Redesigning a minibinder against an acetyltransferase

The target is L-methionine sulfoximine/L-methionine sulfone acetyltransferase.

Target sequence: MTYRIRDALHADLPAIRDIYNDAVLNTTAIWNEQPVDLGNRQAWFSARQAQGYPILVIINAEEQVLGYASFGDWRPFDGFRHTVEHSVYVRSDQRGNGLGPRLMAVLLERARGCGKHVMVAAIESGNSASVRLHERLGFISTGQMPQVGTKFGRWLDLTFMQLILNPGAQPPAPHKE

Starting binder sequence: MSKKEELLDLIQQLIDLMEKSGGVDANSIRTIRVVVEAGYEDDDDDDDDVISTLKELIEIRKARQQ

The predicted pose of the binder on its target:
Amino acid sequence: MTYRIRDALHADLPAIRDIYNDAVLNTTAIWNEQPVDLGNRQAWFSARQAQGYPILVIINAEEQVLGYASFGDWRPFDGFRHTVEHSVYVRSDQRGNGLGPRLMAVLLERARGCGKHVMVAAIESGNSASVRLHERLGFISTGQMPQVGTKFGRWLDLTFMQLILNPGAQPPAPHKE
Amino acid sequence: MSKKEELLDLIQQLIDLMEKSGGVDANSIRTIRVVVEAGYEDDDDDDDDVISTLKELIEIRKARQQ
């Protein structure tokens, strides 16, 4: 099976919404319980485009979207502008086919190209497979916050991990000279 | 050129690009390793997917270095 990664197009948004809503309804990857409409994903797409942040899709030979990945600002104060947090989602019927690792690899390179210094991962602590993937990519665990969320009638713990995308680099100058 | 030879050539191209842009860093090498490992969990059809992903990483780095 041949897969290809490319930047998302407006035409991909119904498929992206369906993948997002499956994660909302059926997993602990998203700690909301209400699915979203197409307008929600259109607004999200426009916000990422306005920031110059990529949205990646992985597609099969039939041009079907099998997964997507993106990153956004981690925290709002200006001092955090070089730190982003990512999301990677794979269609439920496509999990276990190595699509997540491929999306992550390309997303990390795109984050480097945007001048980002740190990638943050926020992972539901029971998702051992995701934690192990992030460890293989070089992320380190930086903390666990027990019981900070809830879904499916139970408390959820959150594990934070981070990757320094360009170790040893100095912060970019705030103004050109 | 065999698939193995093509993979090794692409990995070398990535290393060369890293050297031109400030040096080879461990996290970039881990990324290459994860891509390759993900492609060899199942069967030989994954060679083309690994090759496709490595080519995408090369193109991103080339665009950044212009």
């Amino acid at each position: 099976m041949t897969y290809r990664i490319r930047d998302a197009l407006h035409a991909d948004l119904p498929a992206i919404r369906d993948i997002y809503n499956d994660a909302v309804l059926n997993t602990t990857a998203i700690w909301n319980e209400q699915p979203v409409d197409l307008g929600n994903r259109q607004a999200w797409f426009s916000a990422r485009q306005a920031q110059g942040y990529p949205i990646l899709v992985i597609i099969n030979a039939e041009e079907q979207v099998l997964g997507y990945a993106s990153f956004g600002d981690w925290r709002p104060f200006d001092g955090f502008r070089h730190t982003v947090e990512h999301s990677v989602y794979v269609r439920s019927d496509q999990r276990g086919n190595g699509l997540g690792p491929r999306l992550m690899a390309v997303l990390l390179e795109r984050a480097r190209g945007c001048g980002k210094h740190v990638m943050v991962a926020a992972i539901e602590s029971g998702n051992s497979a995701s934690v192990r993937l992030h460890e293989r990519l070089g992320f380190i665990s930086t903390g666990q916050m027990p019981q900070v969320g809830t879904k499916f009638g139970r408390w959820l713990d959150l594990t934070f991990m981070q990757l320094i995308l360009n170790p040893g680099a100095q912060p970019p100058a705030p103004h050109k000279e | 050129m065999s698939k193995k030879e093509e993979l090794l050539d692409l990995i070398q191209q990535l290393i060369d690009l890293m050297e031109k842009s400030g040096g080879v860093d461990a996290n970039s090498i881990r990324t290459i390793r994860v891509v390759v490992e993900a492609g060899y969990e199942d069967d030989d059809d994954d060679d083309d997917d690994v090759i496709s992903t490595l080519k995408e990483l090369i193109e991103i780095r080339k665009a950044r270095q212009q």

Every structure and binding outcome described here is a computational prediction, and none has been measured in the laboratory.

The first design makes the edit T31I in helix 2 of the binder, where Thr31 rests against target Ala105. It outperforms the starting design in silico, and the edit is kept. Ile31 still touches target Ala105 and also reaches Leu108, so a larger, nonpolar side chain probably suits this hydrophobic patch better. Nearby, binder Asp25 gains a salt bridge and Ser28 a hydrogen bond, both with target Arg112.

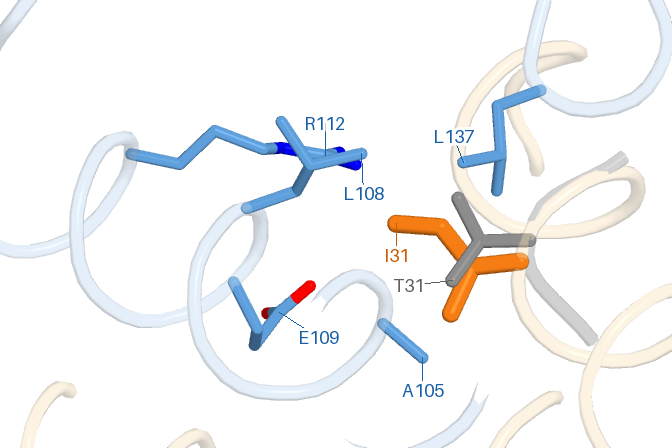
T31I beside target Ala105 and Leu108, with the old side chain in gray, the new one in orange and target residues in blue. Dashes in these pictures mark polar contacts in a single prediction; some don't hold up in repeat predictions, and the text doesn't count them.

N27G changes binder Asn27, a helix 2 residue that hydrogen-bonds to the backbone of target Ile164 and Leu165. Predicted binding is much weaker than for the best design so far. Gly27 makes no lasting contact with the target. Glycine has no side chain to offer this surface and is a poor helix former, and either may account for the loss.

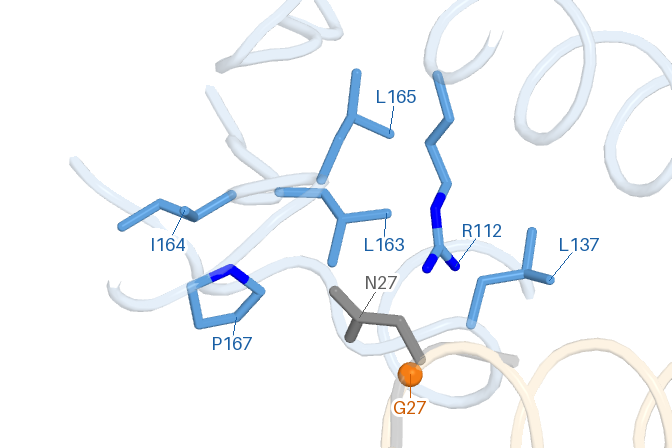
N27G near target Leu163, Ile164 and Leu165.

V50T alters binder Val50 in helix 3, which has no consistent contact with the target. The design is superior by the score, so V50T joins T31I in the best design so far. Thr50 only grazes target Arg102, while binder Ala38 shifts from target Pro101 to Gly98 and Arg102. A small change in how the binder sits may be involved, but the contacts do not clearly explain the gain.

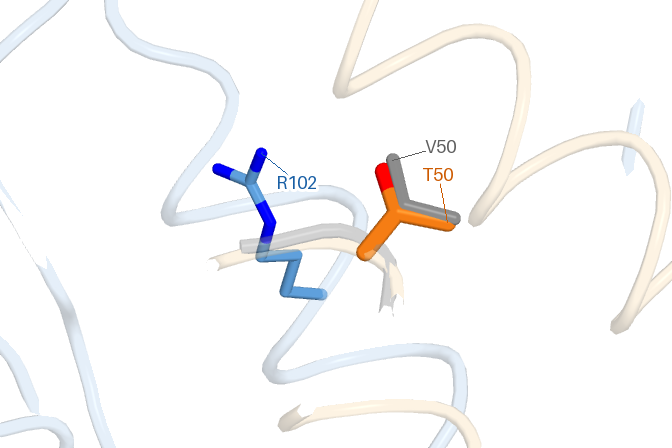
V50T beside target Arg102.

A38L enlarges binder Ala38, the helix 2 residue now lying against target Gly98 and Arg102. This design underperforms the best so far in silico, and alanine stays. Leu38 meets target Pro101 and Arg102, and binder Glu41 gains a salt bridge with target Arg136. However, binder Asp25 and Ser28 lose their bonds to target Arg112, and binder Val34 leaves target Pro101. In this sequence, the extra bulk may shift helix 2 at the expense of its other contacts.

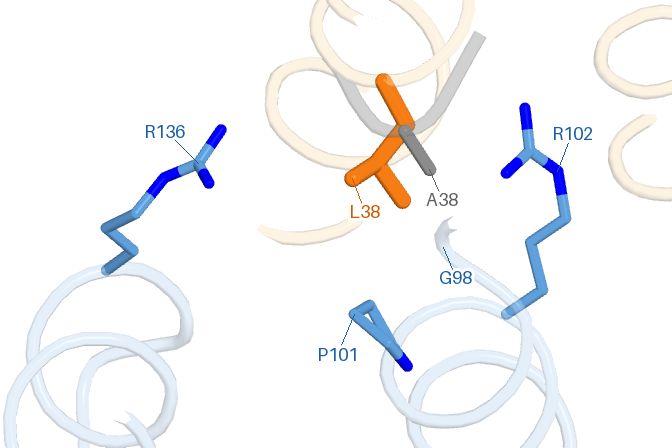
A38L among target Gly98, Pro101 and Arg102.

N27V replaces binder Asn27, which at this stage hydrogen-bonds to the backbone of target Ile164. Predicted binding is essentially unchanged, and the edit is not adopted. Val27 gives up the hydrogen bond and instead nestles against target Arg112, Leu163 and Pro167. Packing appears to compensate for the polar bond, an exchange that glycine cannot make.

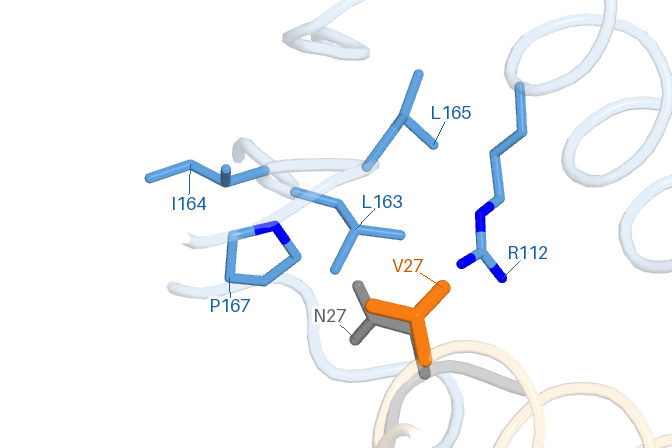
N27V with target Arg112, Leu163 and Pro167.

I60N puts a polar amide in place of binder Ile60, which lies in helix 3 against target Glu109 and Arg110. By the score, the result is inferior to the best design so far. Asn60 retains only the contact with target Arg110. Although both target residues end in charged groups, their stems are hydrocarbon, and isoleucine probably covers those stems better than asparagine does.

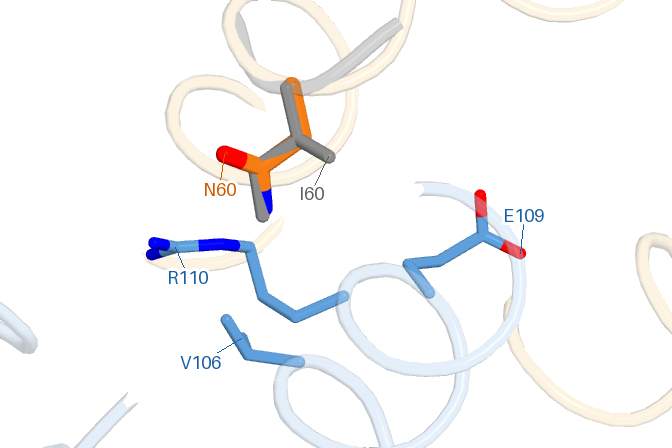
I60N beside target Glu109 and Arg110.

I60F exchanges the same isoleucine, with its contacts to target Glu109 and Arg110, for an aromatic residue. The design underperforms by a wide margin in silico. Phe60 touches both residues and extends to target Gly113, but binder Glu56 loses contact with target Val106. The ring may be too bulky to let helix 3 lie close, which suggests that hydrophobicity alone is insufficient here.

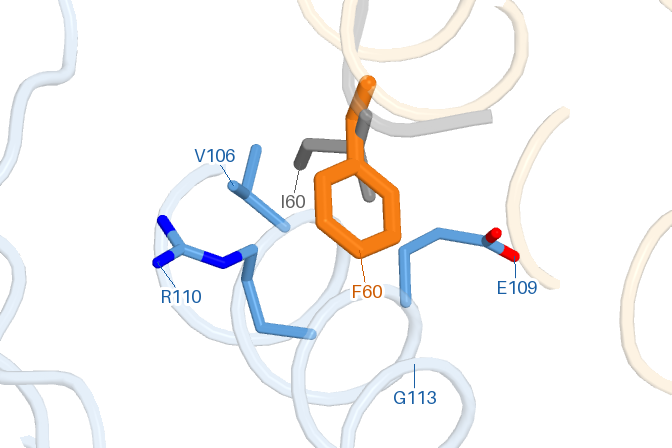
I60F with target Val106, Glu109, Arg110 and Gly113.

N27H/S28L/I31N/E41D changes several positions along binder helix 2. Beforehand, Asn27 bonds to the backbone of target Ile164, Ser28 bonds to target Arg112, Ile31 covers target Ala105 and Leu108, and Glu41 skims target Gly96, Gly98 and Arg136. Predicted binding is far weaker than for the best design so far. His27 preserves the backbone bond and adds packing, Leu28 trades its bond for contact with target Glu109, and Asp41 has no stable partner. Asn31 hydrogen-bonds to target Glu109 but loses Leu108. An amide on the hydrophobic patch is a plausible cost, though the edits cannot be judged separately.

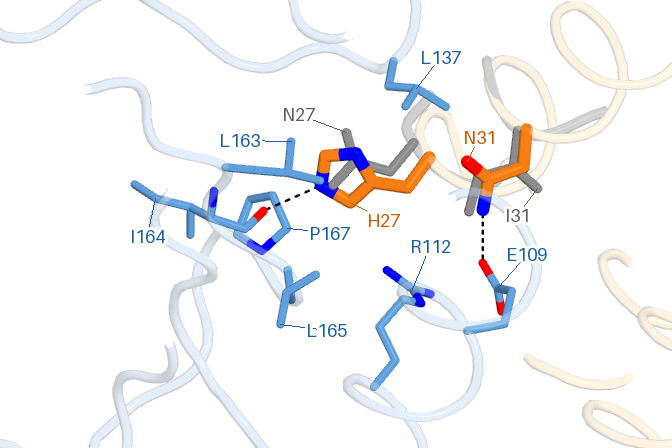
N27H and I31N near target Glu109, Arg112 and Ile164.

In D25E/N27L/L57K/I60V, the first two edits alter binder Asp25, a loop residue paired with target Arg112, and Asn27, bonded to the backbone of target Ile164. The others alter binder Leu57, against target Val106 and Glu109, and Ile60, against target Glu109 and Arg110. The design is far inferior by the score. The binder can no longer be placed reliably on the target, so there are no new contacts to interpret. Burying a lysine charge beside target Val106 is one possible cause.

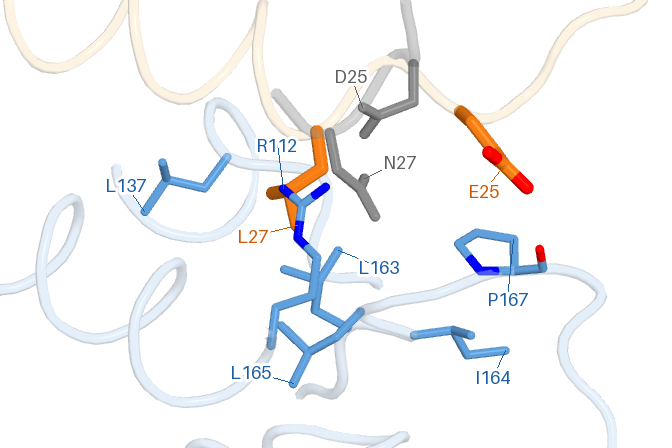
N27L and D25E with target Arg112, Leu163 and Ile164.

R61E reverses the charge of binder Arg61 in helix 3, which lies against target Glu109 and forms a salt bridge with it, while also sitting near the positive target Arg112. Predicted binding is weaker than for the best design so far. Glu61 escapes that positive neighbor but puts a negative charge beside target Glu109. Turning an attraction into a repulsion is the likely penalty.

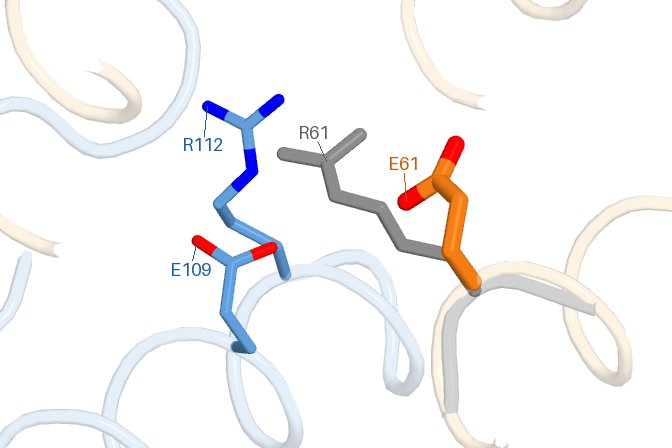
R61E near target Glu109 and Arg112.

N27I/R30P/D48P/E56R spans binder helices 2 and 3. Of the old residues, Asn27 bonds to the backbone of target Ile164, Arg30 leans on target Leu137 and Gly138, Asp48 brushes target Thr2, and Glu56 touches target Val106. In silico, the combination greatly underperforms the best design so far. No dependable bound arrangement emerges. Proline lacks the backbone hydrogen needed for helical bonding, so the two prolines are reasonable suspects, although neither is tested alone.

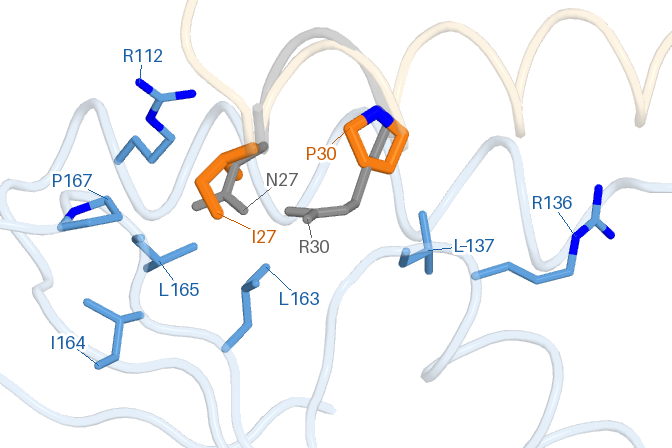
N27I and R30P near target Leu137, Leu163 and Ile164.

V34L adds one carbon to binder Val34, which sits in helix 2 among target Pro101, Arg136 and Leu137. Predicted binding becomes much weaker. Leu34 keeps those neighbors and adds target Leu133, while binder Ala38 loses target Gly98. The contacts alone hardly explain so large a drop, but the longer side chain may crowd a space that valine already fills.

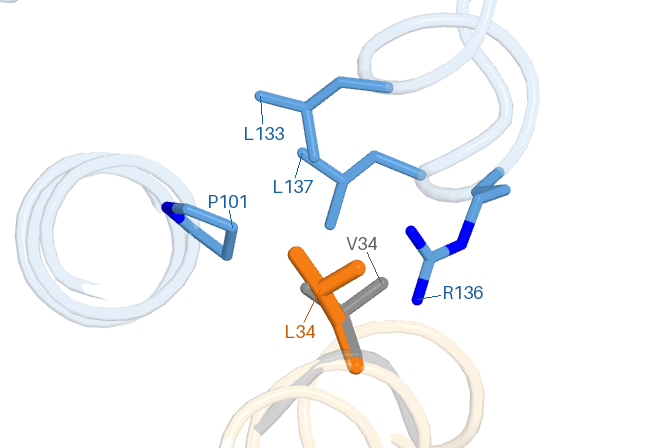
V34L among target Pro101, Leu133, Arg136 and Leu137.

L57F introduces a ring at binder Leu57, the helix 3 residue resting on target Val106 and Glu109. By the score, this design is far inferior to the best so far. The prediction fails to settle on a position for the binder. Since a single edit is responsible, leucine probably occupies a tight space that cannot accept a broad, rigid ring.

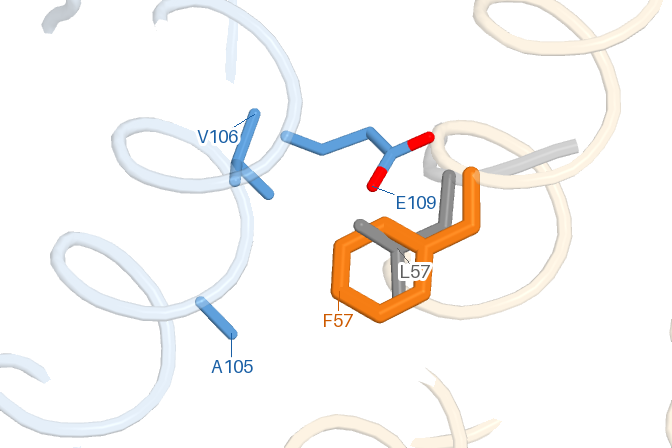
L57F beside target Ala105, Val106 and Glu109.

S52D changes binder Ser52 in helix 3, which hydrogen-bonds to the backbone of target Tyr3. The design underperforms in silico. Asp52 loses the bond and makes only glancing contact with target Thr2 and Tyr3. A serine hydroxyl can donate a hydrogen bond, whereas a charged aspartate side chain can only accept one, which may explain the difference.

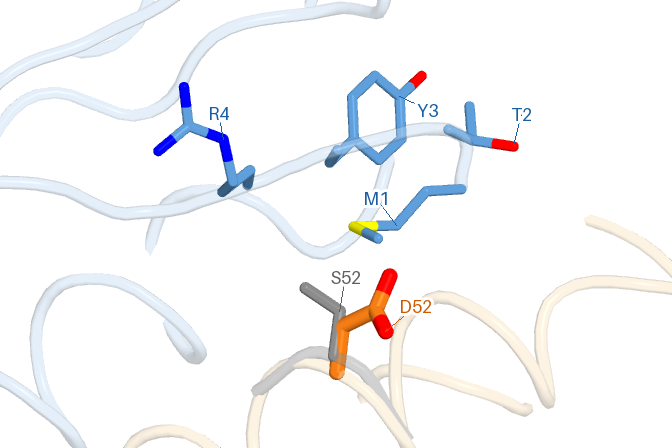
S52D near target Thr2 and Tyr3.

L8I/S28L/T53S/I60S involves all three binder helices. Leu8 has no regular target partner, Ser28 bonds to target Arg112, Thr53 rests on target Arg102, and Ile60 covers target Glu109 and Arg110. Relative to the best design so far, predicted binding is much weaker. The placement of the binder becomes uncertain. Smaller side chains at positions 53 and 60 could strip packing from helix 3, and Leu28 cannot make the serine's hydrogen bond, but the share of each edit is unknown.

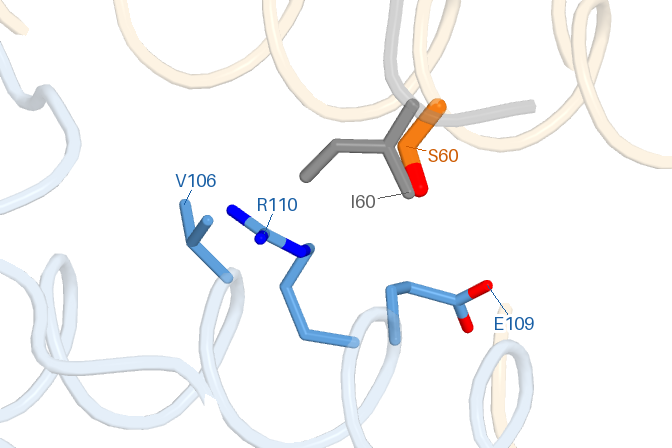
I60S with target Val106, Glu109 and Arg110.

E41D/D44E/T50F/R61I alters binder Glu41, lightly touching target Gly96, Gly98 and Arg136, and the binder loop residue Asp44, bonded to the backbone of target Met1. It also replaces binder Thr50, at the edge of target Arg102, and Arg61, paired with target Glu109. The design underperforms heavily in silico. It yields no trustworthy model of the complex. Removing the Arg61 salt bridge may contribute, in keeping with R61E, as may the bulk of Phe50.

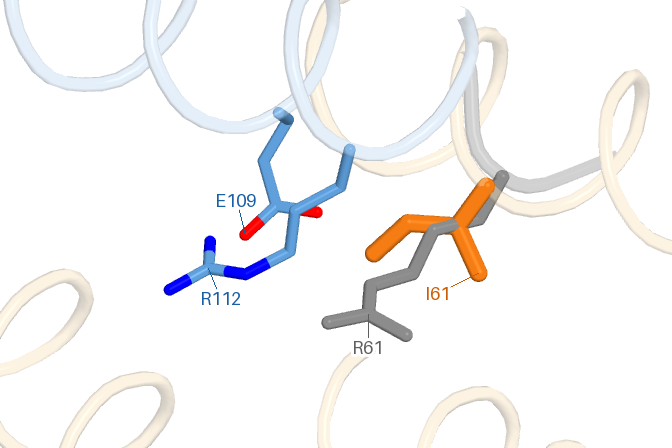
R61I beside target Glu109 and Arg112.

I60E places a negative charge where binder Ile60 meets target Glu109 and Arg110. The result is inferior by the score to the best design so far. Glu60 touches both residues and even forms a salt bridge with target Arg110. That pairing may not repay the cost of partly burying a charge next to the negative target Glu109.

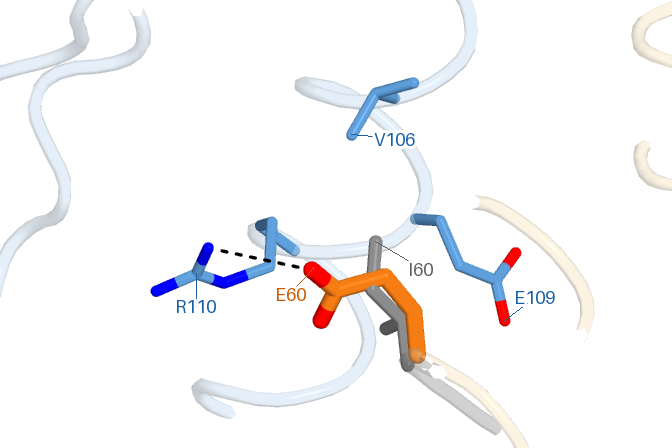
I60E near target Glu109 and Arg110.

N27V/A38L/D49N/I60V combines edits in binder helices 2 and 3. Asn27 bonds to the backbone of target Ile164, and Ala38 touches target Gly98 and Arg102. Asp49 lies against target Thr2 and Tyr3 and bonds to the Tyr3 backbone, while Ile60 covers target Glu109 and Arg110. Predicted binding is stronger than for the best design so far, and all four edits are kept.

Binder Val27 now meets target Arg112 and Pro167, Leu38 meets target Pro101 and Arg102, and Val60 preserves the isoleucine's contacts. Asn49 bonds to the backbone of target Met1 and Tyr3, and through its own backbone to target Arg102. Elsewhere, binder Ser28 gains a hydrogen bond to target Glu109, Glu41 a salt bridge with target Arg136, and Glu56 a contact with target Ile5, although Val34 leaves target Pro101. The bonds to target Arg112 that A38L alone disrupts survive here. Because N27V alone is neutral and A38L alone is unfavorable, the gain presumably comes from D49N, I60V or the way the edits work together.

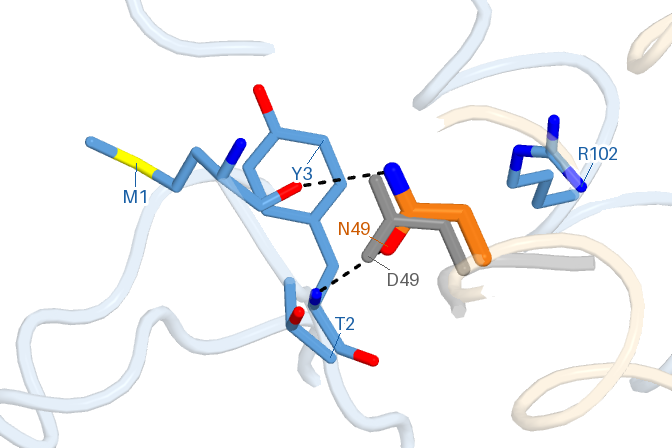
D49N with target Met1, Thr2, Tyr3 and Arg102.

This design, carrying N27V/T31I/A38L/D49N/V50T/I60V, is the best overall and far outperforms the starting binder in silico. Its interface is predicted with confidence.

Final binder sequence: MSKKEELLDLIQQLIDLMEKSGGVDAVSIRIIRVVVELGYEDDDDDDDNTISTLKELIEVRKARQQ

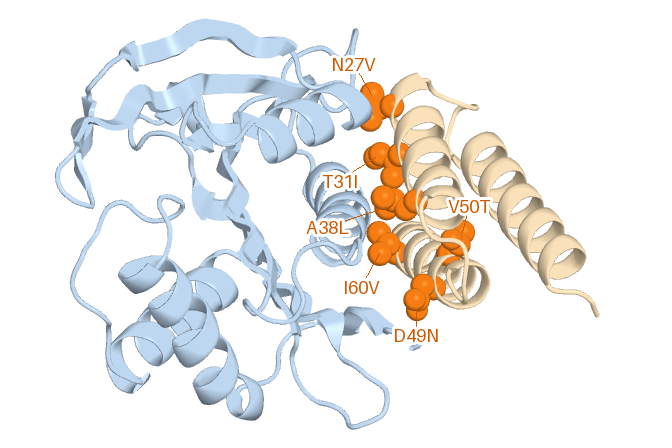
The whole final complex, with the target in pale blue, the binder in pale orange and side chains that differ from the start as orange spheres.

Against this target, the predictions favor closely fitted aliphatic side chains on binder helices 2 and 3. These are isoleucine at position 31 for target Ala105 and Leu108, valine at 34 for target Arg136 and Leu137, leucine at 57 for target Val106 and Glu109, and isoleucine or valine at 60 for target Glu109 and Arg110. Binder position 27 accepts either a hydrogen-bonding asparagine or a packing valine, and threonine is preferred to valine at 50. Binder Leu38, Asn49 and Val60 have support only as part of a combination.

Around this core, the favored design has polar partners for the target's charges and backbone. Binder Arg61 and Arg64 pair with target Glu109, binder Asp25 and Ser28 with target Arg112, and binder Glu37 and Glu41 with target Arg136, while binder Asn49 and Ser52 bond to the backbone of target Tyr3. In the binder, the predictions argue against glycine at 27, leucine at 34, phenylalanine at 57 or 60, asparagine or glutamate at 60, and a negative charge at 52 or 61. Prolines within the contact helices are probably best avoided as well.